# Mutating a minibinder against bacterial S-adenosylmethionine decarboxylase

The target was the bacterial S-adenosylmethionine decarboxylase proenzyme, and the starting design was a 74-residue minibinder.

Target sequence: MNRDPLFECEIKLGTHIIVDAWGCPQNLLNDKETIAYITREAVRVSGATLINLCVHRFSPHGITATATLAESHLAIHTWPEHGYLGMDLFFCGAGAPDWAAKYVILTSEASTIEIRELSRGMLPIR

Starting binder: MSERLRKNPKAIHEAIKTFDLREALEEARRVAEAMGDDSGEVWLHIEEEDVDGVMVPTVHIIPPDEYREREEAQ

A model of the two together, with the target as the first chain:
Amino acid sequence: MNRDPLFECEIKLGTHIIVDAWGCPQNLLNDKETIAYITREAVRVSGATLINLCVHRFSPHGITATATLAESHLAIHTWPEHGYLGMDLFFCGAGAPDWAAKYVILTSEASTIEIRELSRGMLPIR
Amino acid sequence: MSERLRKNPKAIHEAIKTFDLREALEEARRVAEAMGDDSGEVWLHIEEEDVDGVMVPTVHIIPPDEYREREEAQ
């Protein structure tokens, strides 16, 4: 958290990266151990501090991984039947969220990716 | 297990170093600012190929006027 008092008019509280990845192998997307490993490693390469990781595999398919970070969170959701992985990162501190995104994109074996970066918590100056 | 992780973890490591996503996002931000956009949003489209064991991303910046038209068309 940035606490520089000289910048009372900071215009955002956090950065949100949203990833939609398509064309991922179905067996990868439904493998709980692989998704857990990818999530943990994405956190590590981003320099974030992992507080808790919860990974759940749905029946008949699909996985959700949620990581609580000191810097807020990283979440991954998969739809193996659509070859789709969705990821979102909300960072409110120092760190390299783009490195987490790169790691997930590359290890997911997606062929088509869309990434959005949004400013969150826009503080009204006036 | 990801085949890229299993077969060639060094290629993953190298691809991470050479894929400068931060620079692409900053360029998208510069494009948005040059167009007078103050929404705080930038959008990239990426196509990825595995060429002889080398990851080759092709990055396209989606400018604000284009993605707003996509949103309005929905």

All structures and effects on binding described here came from computer prediction, with no laboratory measurement behind them.

The binder's first strand ran alongside the target's strand from Ser111 to Ser119, joined to it by backbone hydrogen bonds. Its first helix and the following loop lay against the target helix carrying Trp99, Lys102, Tyr103 and Leu106. Its second helix faced the target's Asp98 and Glu117, while its N-terminus reached toward the target's Thr34 and Tyr37.

Each mutant was compared with the baseline, meaning the best design up to that point. Mutated residues always belong to the binder.

## 1. Glu48Thr

Glu48, at the end of the first strand, made a backbone hydrogen bond with the target's Ser111. Replacing it with threonine was predicted to boost binding, and this mutant became the baseline.

Thr48 kept that bond and added one to the backbone of the target's Ala110. Threonine favors strands, and its short hydroxyl-bearing side chain probably suited the nearby backbone. The binder's N-terminal contacts also shifted, with Arg4 gaining a salt bridge to the target's Glu109.

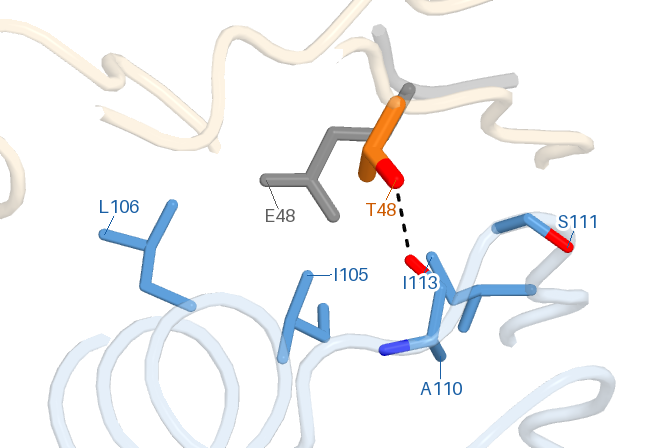
Glu48Thr near the target's Ala110, Ser111 and Ile113, with the old side chain gray, the new one orange and target residues blue. The close-ups each come from a single predicted structure, whose polar contacts are dashed; a bond that most other predictions lack is treated as absent in the text.

## 2. Phe19Tyr

Phe19, in the loop after the first helix, touched the target's Lys102, Ile105 and Leu106, and its backbone hydrogen-bonded to Lys102. Tyrosine here was expected to hurt, so the baseline stood.

Tyr19 held on to Lys102 but lost Ile105 and Leu106. A hydroxyl at the ring's tip was probably a poor match for that greasy patch.

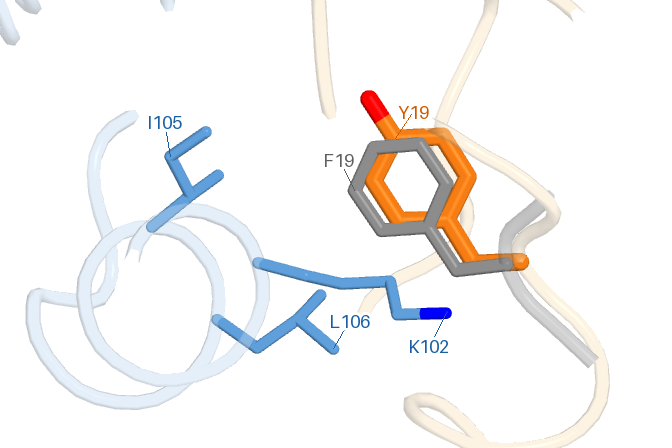
Phe19Tyr beside the target's Lys102, Ile105 and Leu106.

## 3. Lys17Ala and Leu44Lys

Lys17 in the first helix only grazed the target's Trp99, while Leu44 in the first strand paired through its backbone with the target's Ile115. Together, the mutations were predicted to be severely damaging and were discarded.

The mutant could not be placed reliably on the target, leaving no contacts to interpret. Putting a charge into a hydrophobic strand position was a plausible cause, though this pair could not establish it.

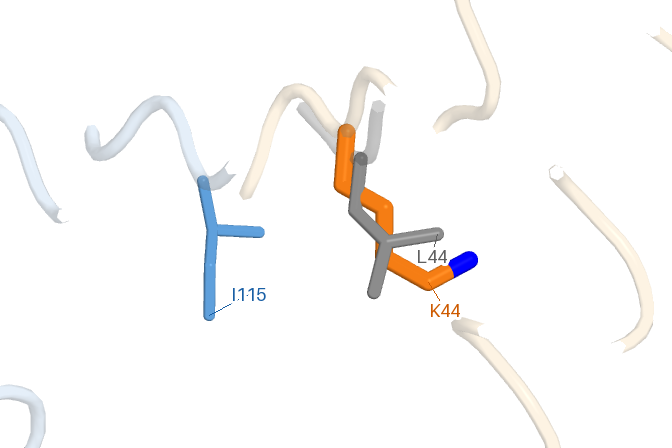
Leu44Lys with the target's Ile115.

## 4. Arg22Tyr and Val42Thr

Arg22 in the second helix formed salt bridges with the target's Asp98 and Glu117. Val42 in the first strand met Glu117 through both backbone and side chain. The prediction was that this pair would diminish binding, and it was dropped.

Tyr22 still leaned on Asp98 but could form no salt bridge, and Thr42 retained only the backbone pairing. Losing a positive charge beside these acids seemed the likelier cost, although neither mutation was tried alone.

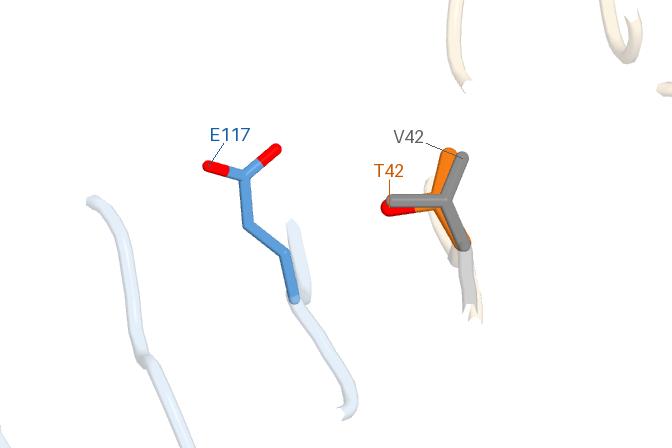
Val42Thr beside the target's Glu117.

## 5. Arg4Val and Trp43Val

Arg4, early in the first helix, had a salt bridge to the target's Glu109, and Trp43 in the first strand rested against the target's Arg116. Changing both to valine was predicted to be harmless but no improvement, so the baseline stayed.

Val4 hardly reached Glu109, whereas Val43 touched both Arg116 and the target's Glu114. The binder's His45 lost its hydrogen bond to Glu114, and its Tyr67 moved against Arg116. Either the losses mattered little or the new contacts offset them.

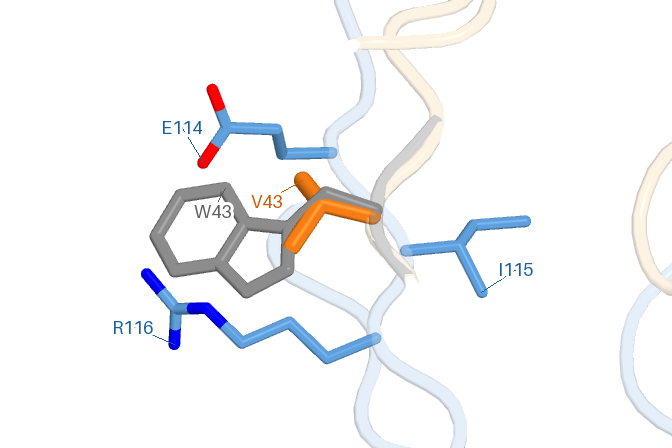
Trp43Val with the target's Glu114, Ile115 and Arg116.

## 6. Arg68Lys

Arg68 sat in the third helix without any lasting contact with the target. Lysine was predicted to be tolerated, with no gain to carry forward.

Lys68 also stayed clear of the target, so a swap that preserved the charge presumably had little to disturb.

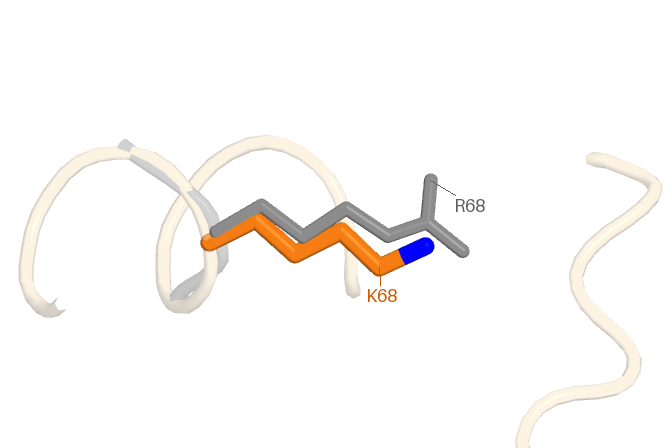
Arg68Lys, with no target residue near enough to draw.

## 7. His13Arg and Leu25Glu

His13 in the first helix brushed the target's Val45, and Leu25 in the second helix lay against the target's Glu117. This combination was predicted to be harmful and was not kept.

Arg13 found no consistent partner. Glu25 put a negative charge next to Glu117, and the binder's Arg22 lost its salt bridge to that residue. Repulsion was a reasonable explanation, though a contribution from Arg13 could not be excluded.

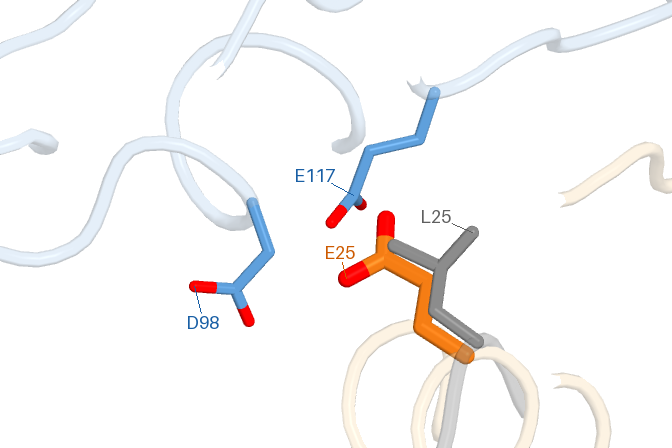
Leu25Glu near the target's Asp98 and Glu117.

## 8. Leu44Arg

Leu44, whose backbone bonded to the target's Ile115, was this time mutated alone. Arginine was expected to hurt badly, and the baseline was retained.

Again, no trustworthy binding arrangement emerged. With both lysine and arginine variants behaving this way, position 44 appeared intolerant of positive charge. Leucine may have supported the binder's own core and held the strand in place for pairing.

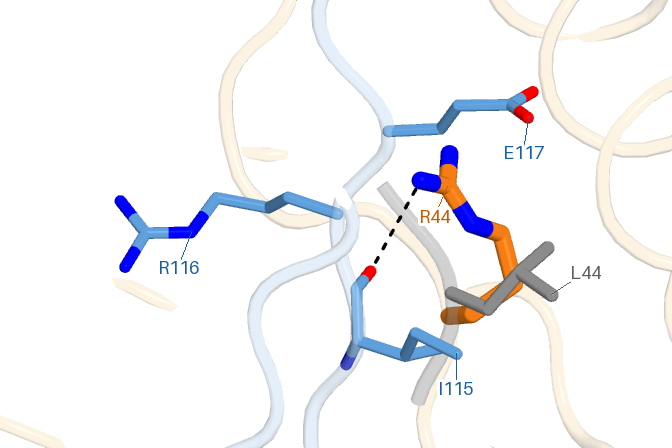
Leu44Arg with the target's Ile115, Arg116 and Glu117.

## 9. Pro9Ala and Ile16Val

Both positions lay in the first helix. Pro9 made no persistent target contact, while Ile16 nestled among the target's Trp99, Lys102, Tyr103 and Leu106, with a backbone hydrogen bond to Lys102. The pair was predicted to be advantageous and became the new baseline.

Val16 kept all those partners, and Ala9 remained off the interface. The binder's Pro57 gained contact with Leu106, while its Met1 and Ile12 lost contacts. These shifts did not clearly explain the gain. Alanine may have steadied the helix, or valine may have fitted more comfortably.

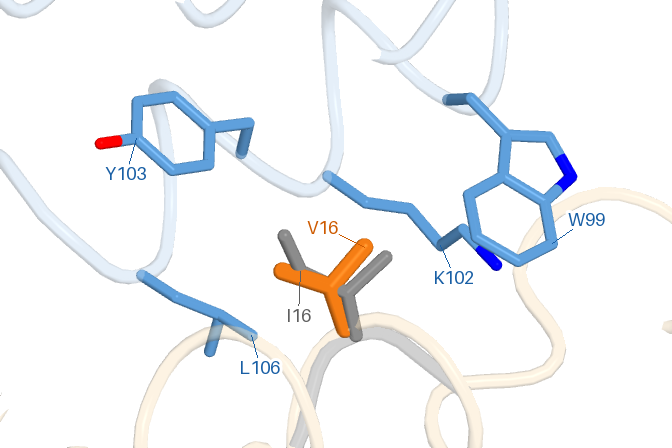
Ile16Val among the target's Trp99, Lys102, Tyr103 and Leu106.

## 10. Phe19Trp and Tyr67Arg

Phe19 covered the target's Lys102, Ile105 and Leu106, whereas Tyr67 in the third helix had no regular partner on the target. These mutations were predicted to be helpful, and both entered the baseline.

Trp19 preserved the phenylalanine's contacts, and Arg67 did not engage the target. The binder's Ile12 settled against the target's Tyr103 and Thr107, while its Val16 and Pro57 left Leu106. The broader ring might have covered the hydrophobic patch better without presenting a hydroxyl, but its effect could not be separated from that of Arg67.

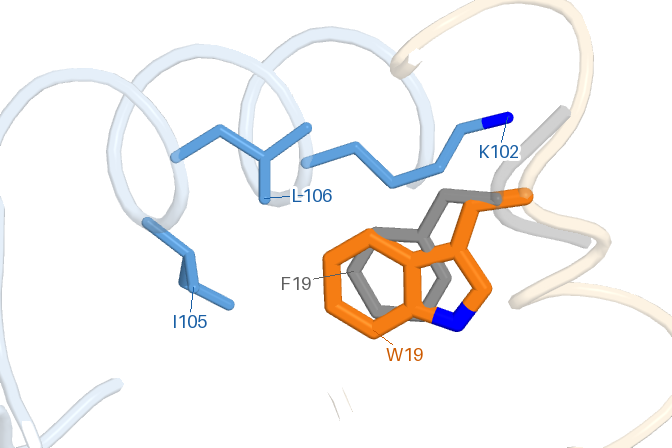
Phe19Trp against the target's Lys102, Ile105 and Leu106.

## 11. Lys17Leu and Arg22Gln

Lys17 now rested on the target's Trp99, and Arg22 still bridged to the target's Asp98 and Glu117. Predicted to diminish binding, this mutant was set aside.

Leu17 maintained the Trp99 contact, but Gln22 only skimmed Asp98 and made no salt bridges. As in mutant 4, removing the arginine's charge was the likely problem, though again it came with another mutation.

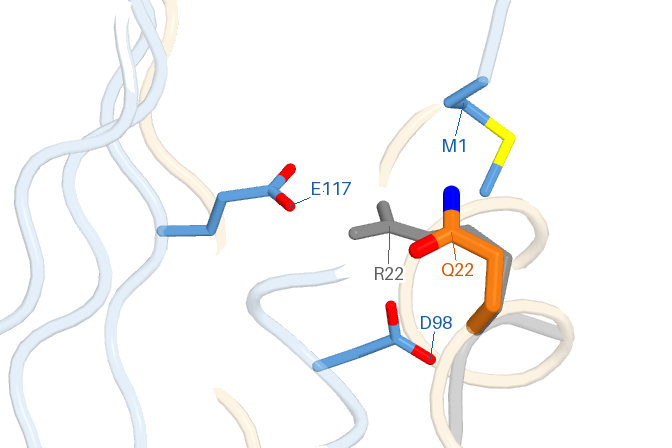
Arg22Gln near the target's Asp98 and Glu117.

## 12. Lys17Ile and Leu21Tyr

Lys17 touched the target's Trp99, while Leu21 in the second helix sat among the target's Asp98, Lys102 and Ile115. The pair was predicted to be highly damaging, leaving the baseline unchanged.

Both new residues kept the same partners. Elsewhere, the binder's His13 lost the target's Tyr103 and its His45 gained side-chain packing with the target's Glu114, which hardly explained so large a drop. Tyrosine may have crowded a leucine-sized space, and isoleucine may have suited the helix less well.

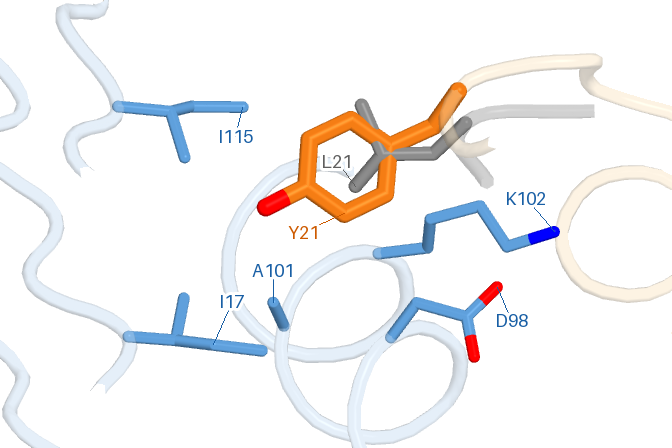
Leu21Tyr among the target's Asp98, Ala101, Lys102 and Ile115.

## 13. Glu41Asn and Val42Leu

At the start of the first strand, Glu41 touched the target's Leu118, and Val42 paired with and lay against the target's Glu117. These substitutions were expected neither to help nor to hurt, and were not adopted.

Asn41 and Leu42 reproduced those contacts, although the binder's Gly40 lost its backbone bond with the target's Ser119. This end of the strand seemed fairly forgiving.

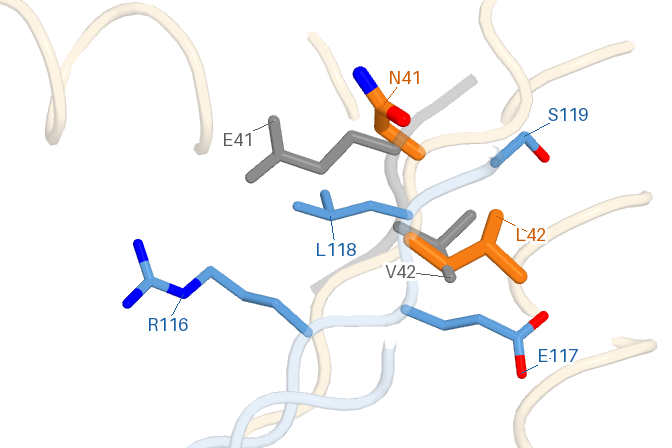
Glu41Asn and Val42Leu along the target's Arg116, Glu117, Leu118 and Ser119.

## 14. Glu41Trp and Ile46Tyr

Glu41 contacted the target's Leu118. Further along the strand, Ile46 paired with the target's Ile113 and fitted its side chain against Ile113 and Ile115. Introducing both aromatics was predicted to diminish binding sharply, so neither was kept.

Trp41 spread across the target's Ile18, Arg116, Glu117 and Leu118, and Tyr46 retained the isoleucine's partners. The bond from the binder's Gly40 to the target's Ser119 disappeared, but that had been tolerated in mutant 13. The contacts thus offered no clear answer, though a bulky, polar-tipped ring at position 46 may have strained the fit.

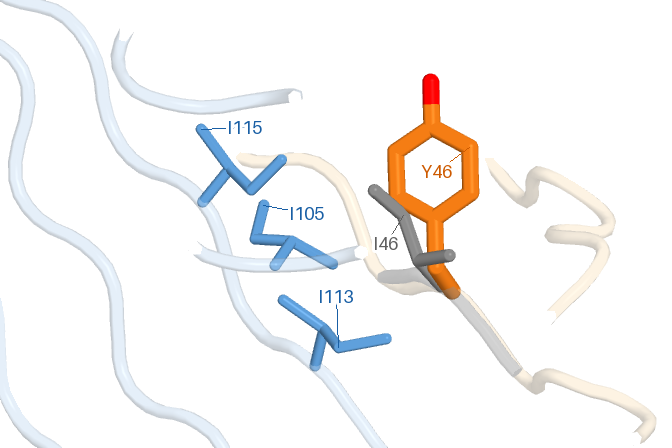
Ile46Tyr against the target's Ile105, Ile113 and Ile115.

## 15. Arg29Lys and Val42Asn

Arg29 in the second helix formed a salt bridge with the target's Glu117, which Val42 also contacted. This mutant was predicted to be tolerated, about level with the baseline, and did not replace it.

Lys29 no longer held the target, and Asn42 kept only its backbone bond. Neither lost interaction appeared essential, which strengthened the suspicion that position 22 had been the trouble in mutant 4.

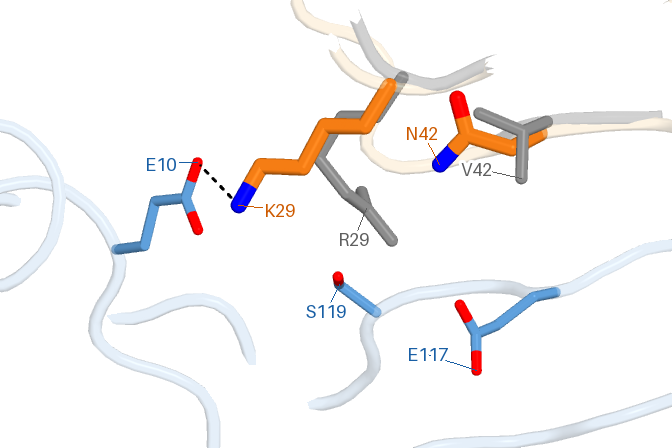
Arg29Lys and Val42Asn near the target's Glu117 and Ser119.

## 16. Val16Ala and Trp19Phe

Val16 touched the target's Trp99, Lys102 and Tyr103, and Trp19 covered the target's Lys102, Ile105 and Leu106. Shrinking both was expected to hurt greatly, and the baseline held.

Phe19 kept the same partners, but Ala16 lost Tyr103, as did the binder's His13. Phenylalanine had served in earlier baselines, so an underfilled space at position 16 was the stronger suspect, perhaps worsened by the smaller ring.

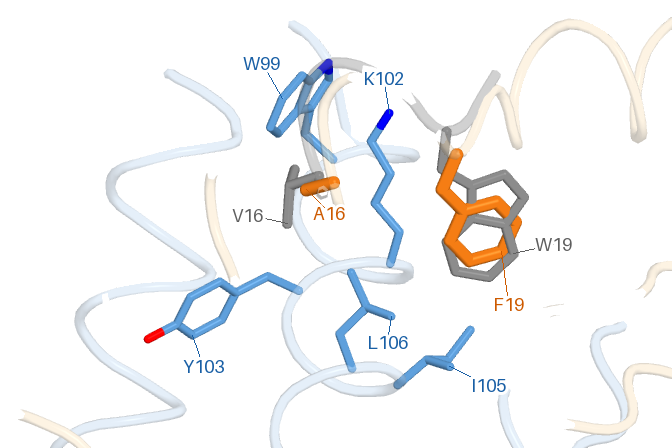
Val16Ala and Trp19Phe against the target's Trp99, Lys102, Tyr103, Ile105 and Leu106.

## 17. Gly36Ala

Gly36 lay in the loop before the first strand, off the interface. Alanine was predicted to be harmless, without any advantage, and was not retained.

Ala36 made no lasting target contact either, and the loop apparently had room for its methyl group.

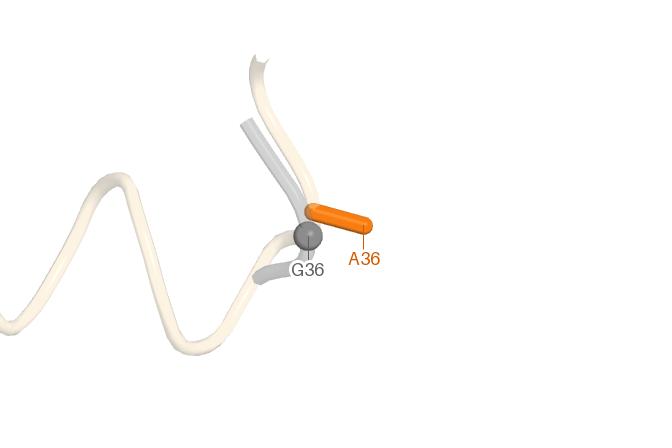
Gly36Ala, with no target residue close enough to show.

## 18. Val42Lys and Ile46Asn

Val42 lay against the target's Glu117, and Ile46 against the target's Ile113 and Ile115. The combination was predicted to be very harmful and was rejected.

Lys42 gained a salt bridge to Glu117, while the binder's Arg29 lost its own. Asn46 kept its backbone pairing but lost side-chain contact with both isoleucines, and the binder's Leu21 also left Ile115. Since position 42 had accepted other substitutions, disruption of this hydrophobic cluster by Asn46 was the more probable cause.

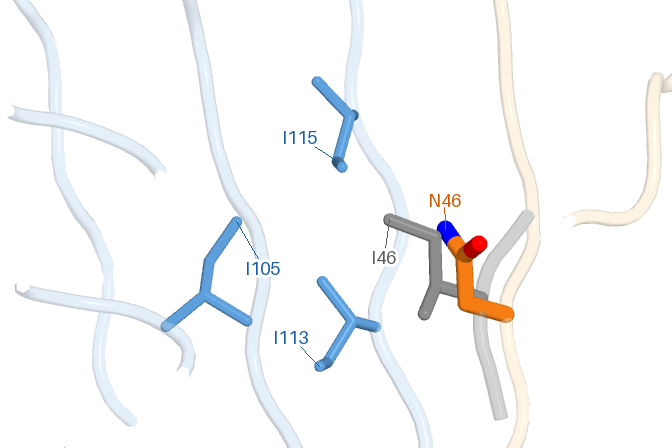
Ile46Asn beside the target's Ile105, Ile113 and Ile115.

## The final design and what the target wants

The best design was mutant 10, carrying Pro9Ala, Ile16Val, Phe19Trp, Glu48Thr and Tyr67Arg. Its interface was modelled with confidence, and it was predicted to bind far better than the starting design.

Final binder: MSERLRKNAKAIHEAVKTWDLREALEEARRVAEAMGDDSGEVWLHIETEDVDGVMVPTVHIIPPDERREREEAQ

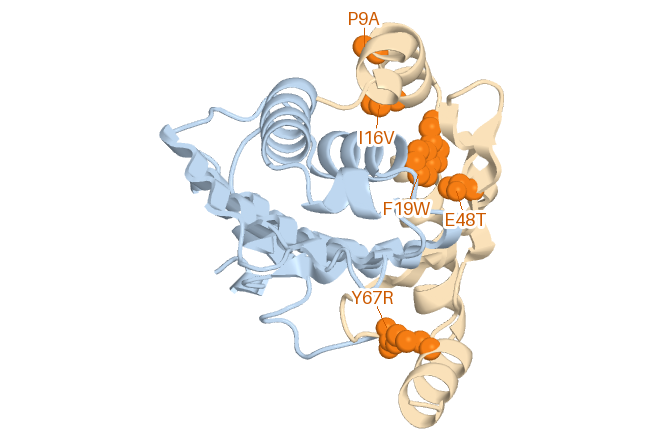
The final complex, with the target pale blue, the binder pale orange and side chains that differ from the start as orange spheres.

The predictions favored a binder strand paired with the target's Ser111 to Ser119, with leucine at binder position 44, isoleucine at 46 and threonine at 48. Against the target's helix, they favored valine or isoleucine at 16, tryptophan or phenylalanine at 19 and leucine at 21. Facing the target's Asp98 and Glu117, they favored arginine at 22 and an uncharged leucine at 25. Binder positions 4, 29, 36, 41 to 43 and 68 accepted at least some substitutions.

The clearest things to avoid, each predicted from a single mutation, were arginine at binder position 44 and tyrosine at 19. Paired mutations also argued, less directly, against lysine at 44, alanine at 16, tyrosine at 21, tyrosine or asparagine at 46, an acid at 25 and loss of the positive charge at 22.